# Mutating an antibody against a bacterial acyl carrier protein

The target was a bacterial acyl carrier protein: MSVQHEIRQFIIDNFLMGQDSDDLKDDSSFLEEGVIDSTGVLELVGFLEENYNIKVEDEELIPENLDSIKNICAYIKLKRSN

The starting antibody Fv, numbered sequentially along each chain, was: VH: QVQLQESGPGLVKPSETLSLTCTVSGGSVSRRNLYWGWIRQPPGKGLEWIGSIDQSGSTYYNPSLKSRVTISVDTSKNQFSLKMNSMTAADTAVYYCARETEGSYDAFGLTLVLRARYWGQGTLVTVSS VL: QSALTQPPSVSGAPGQRVAISCTGSSANIGAGMAVHWYQQLPRTAPKLLIYGGSLRASGVPDRFSGSQSGTSASLVITGLQPEDEADYFCQSWDVSLNAAVFGTGTKVTVL

Backbone model:
Amino acid sequence: MSVQHEIRQFIIDNFLMGQDSDDLKDDSSFLEEGVIDSTGVLELVGFLEENYNIKVEDEELIPENLDSIKNICAYIKLKRSN
Amino acid sequence: QVQLQESGPGLVKPSETLSLTCTVSGGSVSRRNLYWGWIRQPPGKGLEWIGSIDQSGSTYYNPSLKSRVTISVDTSKNQFSLKMNSMTAADTAVYYCARETEGSYDAFGLTLVLRARYWGQGTLVTVSS
Amino acid sequence: QSALTQPPSVSGAPGQRVAISCTGSSANIGAGMAVHWYQQLPRTAPKLLIYGGSLRASGVPDRFSGSQSGTSASLVITGLQPEDEADYFCQSWDVSLNAAVFGTGTKVTVL
């Protein structure tokens, strides 16, 4: 199962009441669409660290890394290449 | 795509109660982290926030209006509503419903402020005898 | 009623830069409350343009940028286009009122 699919499923299950939405595109902003609040960011970080064996540093908690499925996938790819 | 549609009377007599409903499609009024709001605009003038309600039923009202405003949600119909008592000519405006979010909390360094991401097309309410 | 203050109008020729100020108080912008910006084309609903001070909403061109500091915020439009002719409203939160507050509105005219 792709990283993208795993991220999408996590978002659906934890923040969207288990319902996939045509409005949740890979580039949809979580902040703009109200998908995630600060507690949700921490839940997401926990999921990423556990499932992909990466460490998310405090300075990496920025929208460019975490604010969409596309951004998260790119961030994981970068972190794994180190 | 989430869509919002206002419905209700376009004409209200002075001293009567306005009742508007917003029908939400493409999304759920019960969703976590969302607020459902009403905003109005008198013709040729600026925007005024009326109030908002979240999925738990907690309400936030503009203090200048709160004595005569009630916002409610009906989860079974996926709707939310505005009642405003004691209407006057000063209440003539386009009334918008909106889906609102707060900004990210401390994790992204943004400050908590409600913003209206999705708007209905608006409905003109005229208060006239 | 407390409102955020904006100039009533600004104008520019196509391709130019215009800036719209939004001035608040210590009870709103000066309390660290984020500023949002809305564009309203004639006879349409407002559209979210900038949120959280500087984040562009989906589909908004990068010629729109926002910033805030102290008790004020600014919306900047570079490379002004004819379709940018609209009313622009800032919005924040007032902690003393516990309410959303909008700016007075700015009409942008493209010459």

Every structure and outcome here was computed rather than measured, so all statements about binding are predictions.

## Design 1: Heavy-chain G26R

Heavy-chain G26R was superior to the starting antibody by the score and became the current lead. In CDR-H1, Gly26 had only grazed target Ser21, and Arg26 only grazed Asp23. Nearby, heavy-chain Arg31 gained packing against target Gln19. Positive charge may suit this acidic stretch, although Arg26 formed no salt bridge.

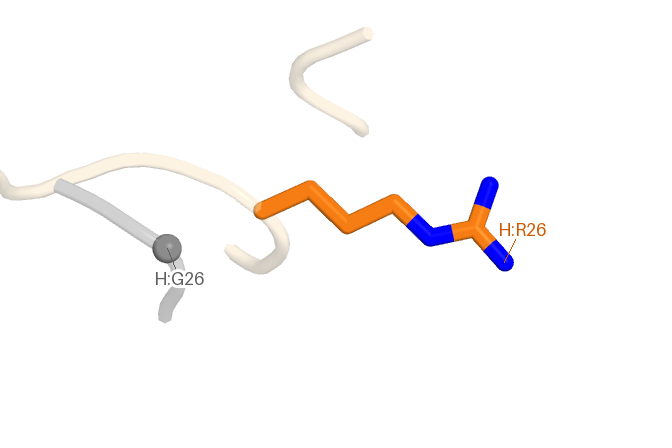
Heavy-chain G26R, with the old side chain gray and the new one orange; target residues, blue in close-ups, are too distant to appear here. These views use one predicted model apiece and draw its polar contacts as dashes; the text counts only contacts that most of the models share.

## Design 2: Heavy-chain N33S, light-chain Y51R

Combining heavy-chain N33S with light-chain Y51R gave a far inferior score. Asn33 in CDR-H1 had brushed target Gly34, Val35 and Asp37, while framework Tyr51 had rested against target Leu31 and Glu32. The variant could not be placed reliably on the target, and either mutation might have been responsible.

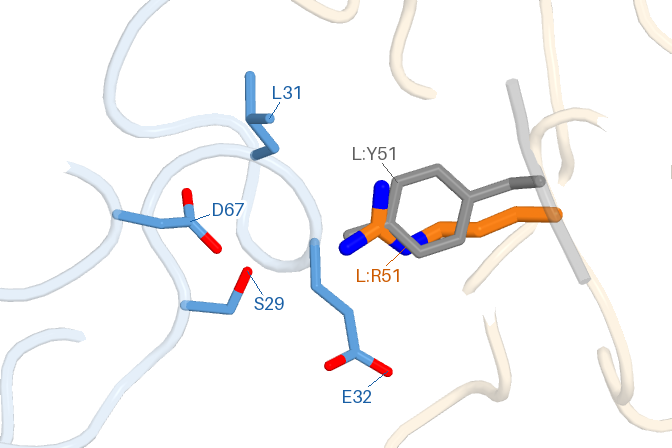
Light-chain Y51R beside target Ser29, Leu31, Glu32 and Asp67.

## Design 3: Heavy-chain Y105L

Heavy-chain Y105L scored about level with the current lead and was not kept. Tyr105 in CDR-H3 had covered target Leu31, Val41, Ile62, Pro63, Leu66 and Asp67, and hydrogen-bonded to the Leu66 backbone. Leucine retained only the packing on Leu31 and Val41, suggesting that a smaller hydrophobic group could suffice.

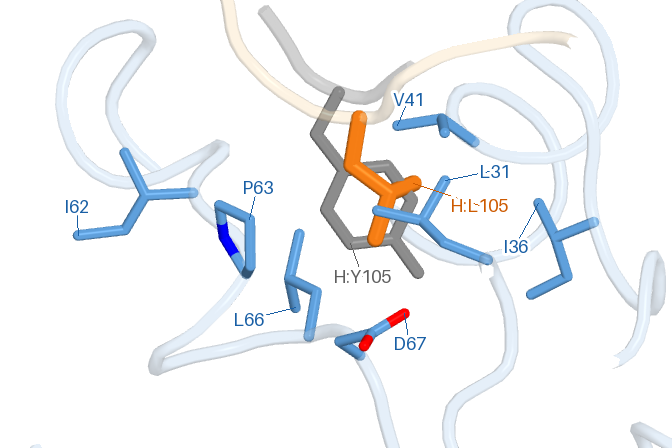
Heavy-chain Y105L among target residues including Leu31, Val41, Pro63 and Leu66.

## Design 4: Light-chain Y51F

By the score, light-chain Y51F was inferior. Phenylalanine still lay against target Leu31 and Glu32, and heavy-chain Tyr105 gained packing on target Ile36. The contacts do not explain the decline, though the missing hydroxyl had bonded to target Ser29 in the starting model.

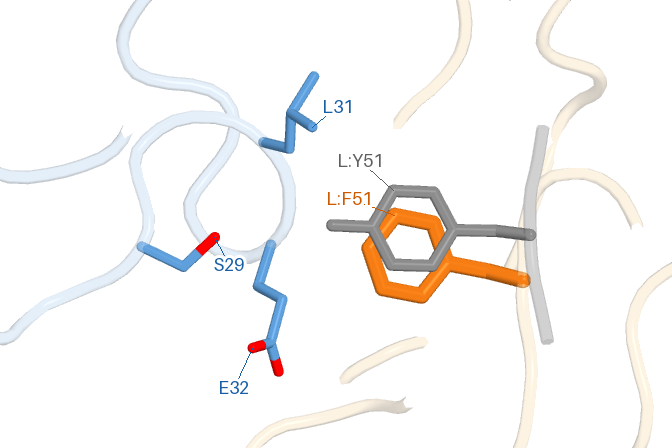
Light-chain Y51F with target Ser29, Leu31 and Glu32.

## Design 5: Heavy-chain L34Y

Heavy-chain L34Y proved far inferior by the score. Leu34 in CDR-H1 had made slight contact with target Glu33 and Gly34, and with tyrosine no dependable complex emerged. The larger ring may have crowded this target loop or disturbed the antibody's own.

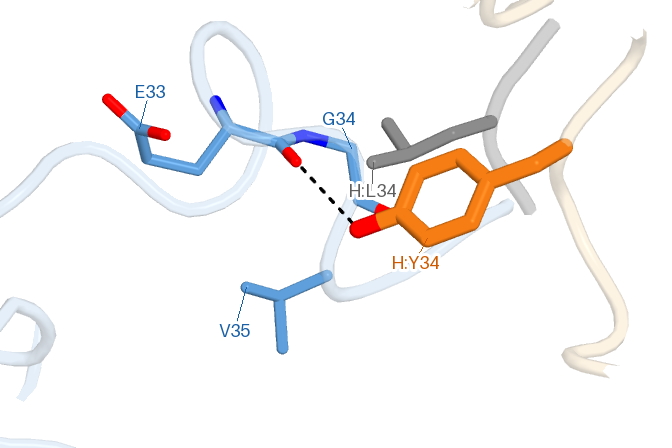
Heavy-chain L34Y near target Glu33, Gly34 and Val35.

## Design 6: Heavy-chain N33S, light-chain S58N

Heavy-chain N33S together with light-chain S58N scored as inferior. Ser33 packed against and hydrogen-bonded to target Asp37, which asparagine had only brushed. In CDR-L2, Asn58 kept its backbone hydrogen bond to target Glu32 but lost serine's side-chain bond.

Heavy-chain Arg32 gained a salt bridge to target Glu43, while heavy-chain Arg31 lost one to Asp20, and light-chain Leu55 left target Pro63. Because a complex was still predicted with N33S, Y51R was the likelier problem in design 2.

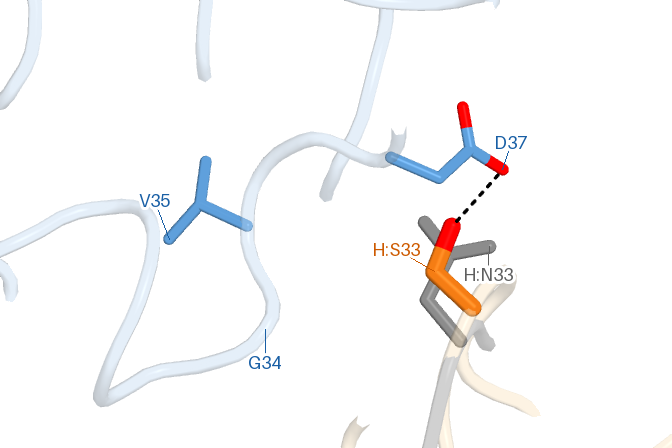
Heavy-chain N33S beside target Gly34, Val35 and Asp37.

## Design 7: Heavy-chain R31S, light-chain L55Q

With heavy-chain R31S and light-chain L55Q, the score was far inferior, and the antibody's placement became uncertain. Arg31 had packed against target Leu16, Gln19 and Asp20, formed a salt bridge with Asp20, and hydrogen-bonded to the backbone of Glu33 and Gly34. Serine lacks that reach and charge. However, Leu55 in CDR-L2 had supplied hydrophobic contact with target Pro63, so either loss could have mattered.

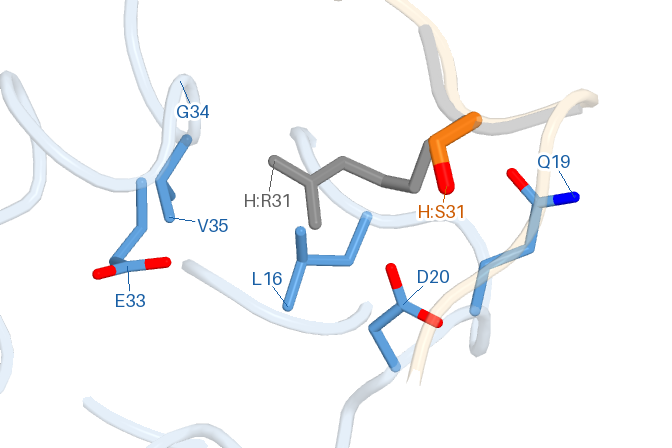
Heavy-chain R31S laid onto the earlier pose, near target Leu16, Asp20, Glu33 and Gly34.

## Design 8: Heavy-chain R26Y, light-chain R56E

Heavy-chain R26Y plus light-chain R56E was inferior by the score. Before and after, position 26 merely skimmed target Asp23, as position 56 in CDR-L2 did Glu32. Heavy-chain Arg31 lost its Gln19 packing and Asp20 salt bridge. Both mutations made the antibody more negative near target carboxylates, a plausible shared cost.

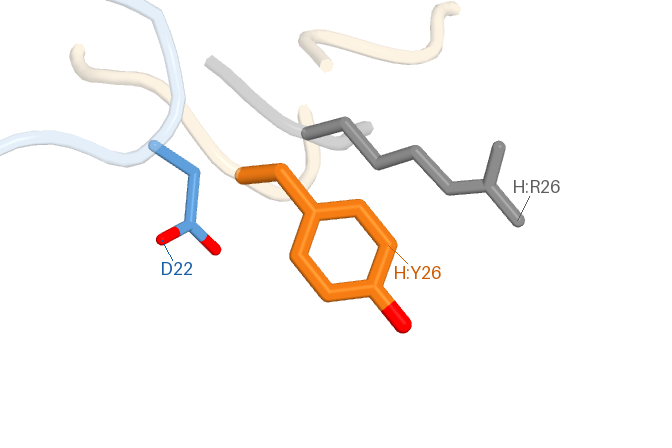
Heavy-chain R26Y with target Asp22.

## Design 9: Heavy-chain R31K, heavy-chain R117E

The heavy-chain pair R31K/R117E scored far inferior to the current lead and yielded no trustworthy pose. Lysine keeps Arg31's charge but lacks the branched tip that bonded to the backbone of target Glu33 and Gly34. Arg117 in CDR-H3 had formed a salt bridge with target Glu32, which glutamate would probably repel. The two effects could not be separated.

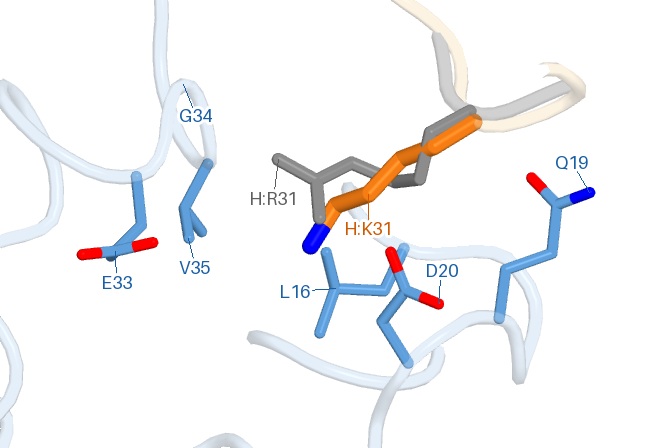
Heavy-chain R31K laid onto the earlier pose, near target Leu16, Asp20, Glu33 and Gly34.

## Design 10: Light-chain A57H

Light-chain A57H was far inferior by the score, leaving the docking unresolved. Ala57 in CDR-L2 had only lightly touched target Glu32. Histidine may have been too bulky here, next to the hydrogen bonds made by light-chain Ser58.

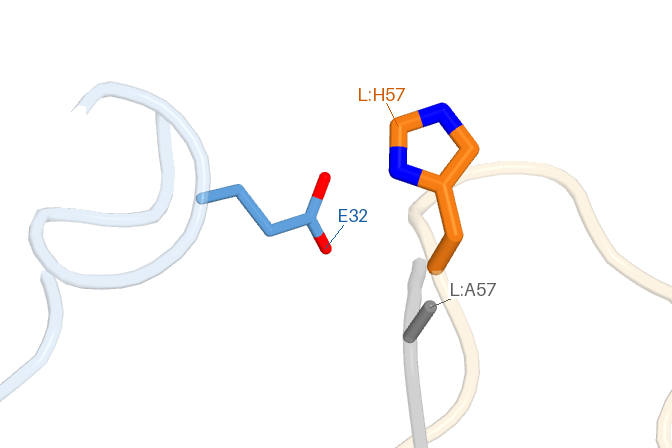
Light-chain A57H beside target Glu32.

## Design 11: Heavy-chain S30Y, light-chain Y51D

Heavy-chain S30Y with light-chain Y51D produced a far inferior score and no convincing complex. Ser30 in CDR-H1 had just grazed target Gln19, whereas Tyr51 had packed against Leu31 and Glu32. Aspartate removed that ring and put negative charge near Glu32. This makes Y51D a reasonable suspect, though the added bulk at position 30 was never tested alone.

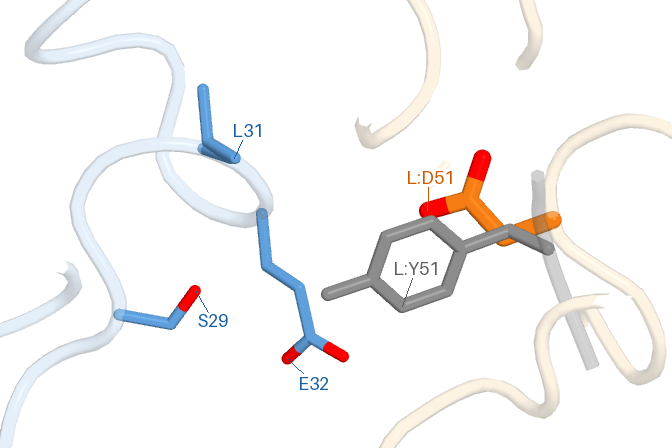
Light-chain Y51D with target Ser29, Leu31 and Glu32.

## Design 12: Heavy-chain Q55H, heavy-chain R115M

Heavy-chain Q55H/R115M was superior by the score, and both mutations entered the current lead. Position 55 in CDR-H2 had no consistent target contact with either residue. In CDR-H3, Arg115's hydrogen bond to the backbone of target Leu31 gave way to Met115 packing against Glu32, while light-chain Leu55 lost Pro63. Flexible methionine may fit well along glutamate's carbon stem, but neither mutation can be credited alone.

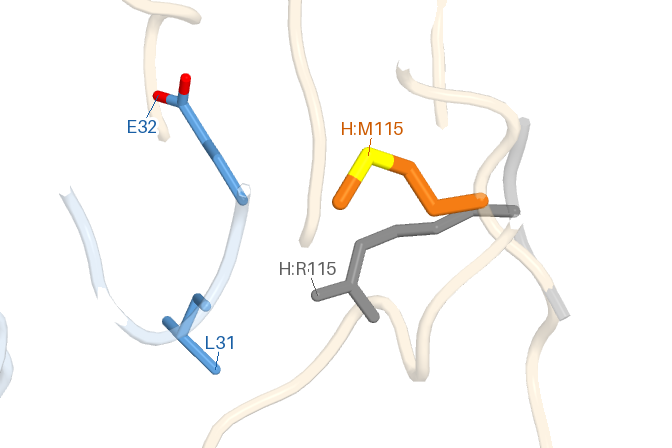
Heavy-chain R115M near target Leu31 and Glu32.

## Design 13: Heavy-chain R99K

Heavy-chain R99K came out far inferior by the score. Arg99 in CDR-H3 had formed a salt bridge with target Glu33 and a hydrogen bond to the Glu32 backbone, but lysine only brushed Asp23 and Glu33. Heavy-chain Ser28 and Arg31 also lost hold of target Asp20. Since the charge was unchanged, arginine's reach and hydrogen-bonding geometry probably mattered.

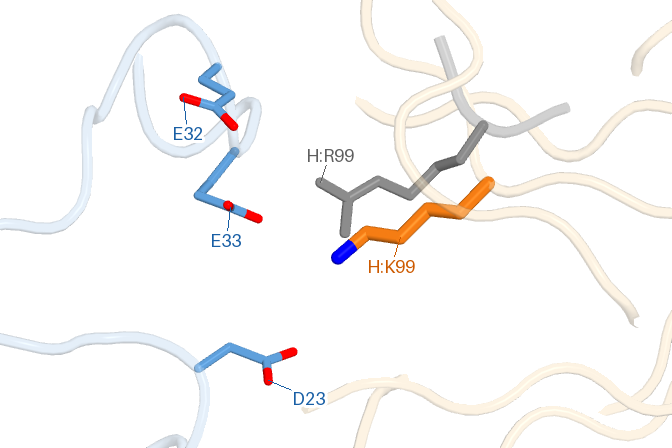
Heavy-chain R99K with target Asp23, Glu32 and Glu33.

## Design 14: Heavy-chain T101V, heavy-chain V113R

The CDR-H3 mutations T101V/V113R earned a superior score and joined the current lead. Thr101 had skimmed target Leu31 through Gly34, whereas valine, similar in shape but nonpolar, packed against Gly34. Neither residue at 113 touched the target consistently, though arginine may have added distant attraction. Their separate contributions remain unknown.

Heavy-chain Asn33 gained a hydrogen bond to the backbone of target Ile36. Ser28 and Arg31 again lost their Asp20 contacts, suggesting these were dispensable.

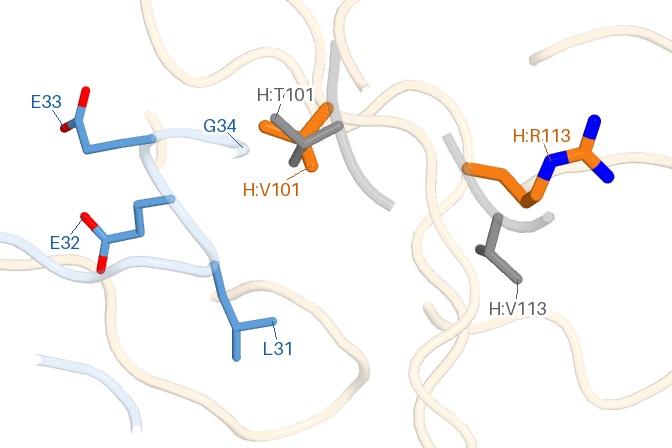
Heavy-chain T101V/V113R with target Leu31, Glu32, Glu33 and Gly34.

## Design 15: Heavy-chain G27L, heavy-chain S104T

Heavy-chain G27L/S104T left the score essentially unchanged and was not carried forward. In CDR-H1, Leu27 packed against target Asp20, where glycine had only grazed Asp22. In CDR-H3, threonine brushed target Ser38 just as serine had. Heavy-chain Arg99 added a hydrogen bond to the Glu33 backbone and Met115 regained packing on Glu32, yet the extra contacts brought no clear benefit.

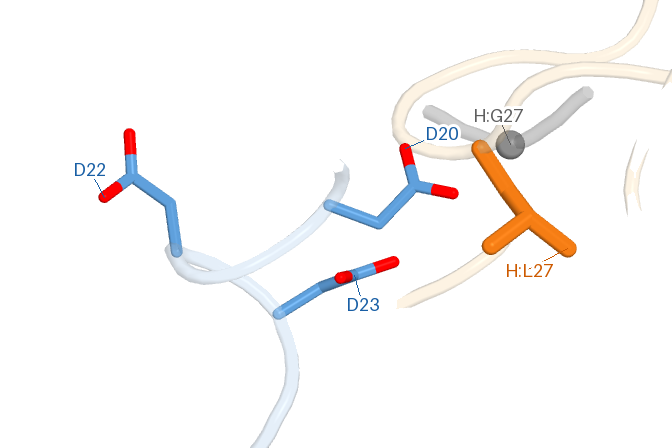
Heavy-chain G27L near target Asp20, Asp22 and Asp23.

## Design 16: Heavy-chain A107G, heavy-chain Y118S

Heavy-chain A107G/Y118S was inferior by the score. Both mutations trimmed CDR-H3 side chains. Ala107 had packed against target Val41, while glycine only skimmed Val41, Leu42 and Leu61. Tyr118 had lain against and hydrogen-bonded to target Glu33, and serine made no lasting contact. Gains at heavy-chain Arg31, Arg99 and Met115 apparently did not compensate.

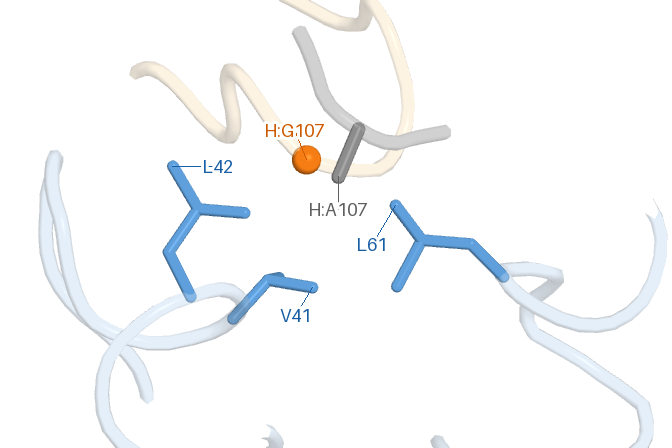
Heavy-chain A107G beside target Val41, Leu42 and Leu61.

## Design 17: Heavy-chain Y105Q

Heavy-chain Y105Q scored as inferior to the current lead. By this stage, Tyr105 packed against target Leu31 and Ile36 and hydrogen-bonded to the Ile36 backbone. Glutamine made only a hydrogen bond from its own backbone to target Ser38, and heavy-chain Arg32 and Asn33 lost their grip on Asp37. Since leucine had been tolerated in an earlier lead, this position probably favors hydrophobic bulk.

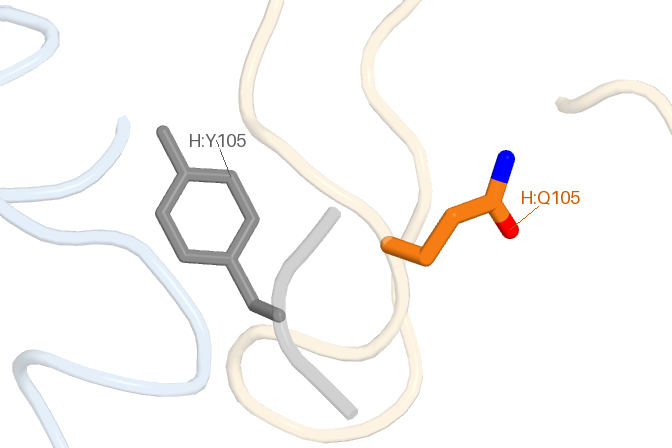
Heavy-chain Y105Q, with the old binder laid onto the new pose and no target residue close enough to draw.

## What the predictions favor

Design 14 was the best overall, far superior to the start by the score, with a confidently predicted interface. It carried heavy-chain G26R/Q55H/T101V/V113R/R115M and an unchanged light chain.

Its sequence was: VH: QVQLQESGPGLVKPSETLSLTCTVSRGSVSRRNLYWGWIRQPPGKGLEWIGSIDHSGSTYYNPSLKSRVTISVDTSKNQFSLKMNSMTAADTAVYYCAREVEGSYDAFGLTLRLMARYWGQGTLVTVSS VL: QSALTQPPSVSGAPGQRVAISCTGSSANIGAGMAVHWYQQLPRTAPKLLIYGGSLRASGVPDRFSGSQSGTSASLVITGLQPEDEADYFCQSWDVSLNAAVFGTGTKVTVL

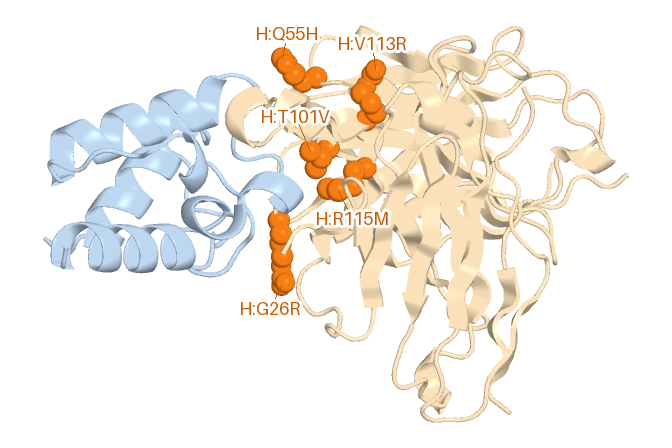
The final complex, with the target pale blue, the antibody pale orange and the mutated side chains as orange spheres.

Around target Glu32 and Glu33, the predictions favor long cationic side chains and hydroxyl donors: heavy-chain Arg99, Arg117 and Tyr118, and light-chain Tyr51 and Ser58. Single mutations support Arg99 and Tyr51 most directly.

Along the target's stretch from Glu33 to Asp37, they favor backbone hydrogen bonds from heavy-chain Arg31 and Asn33, a salt bridge from Arg32, and compact Val101 against Gly34. The hydrophobic patch around target Leu31, Val41 and Pro63 calls for nonpolar cover, supplied by heavy-chain Tyr105, Ala107, Phe108 and Leu110.

The models argue against lysine at heavy-chain 99, glutamine at heavy-chain 105, and extra bulk at heavy-chain 34 or light-chain 57. New acidic residues near target Glu32 also look unfavorable, although they were only tested alongside other mutations.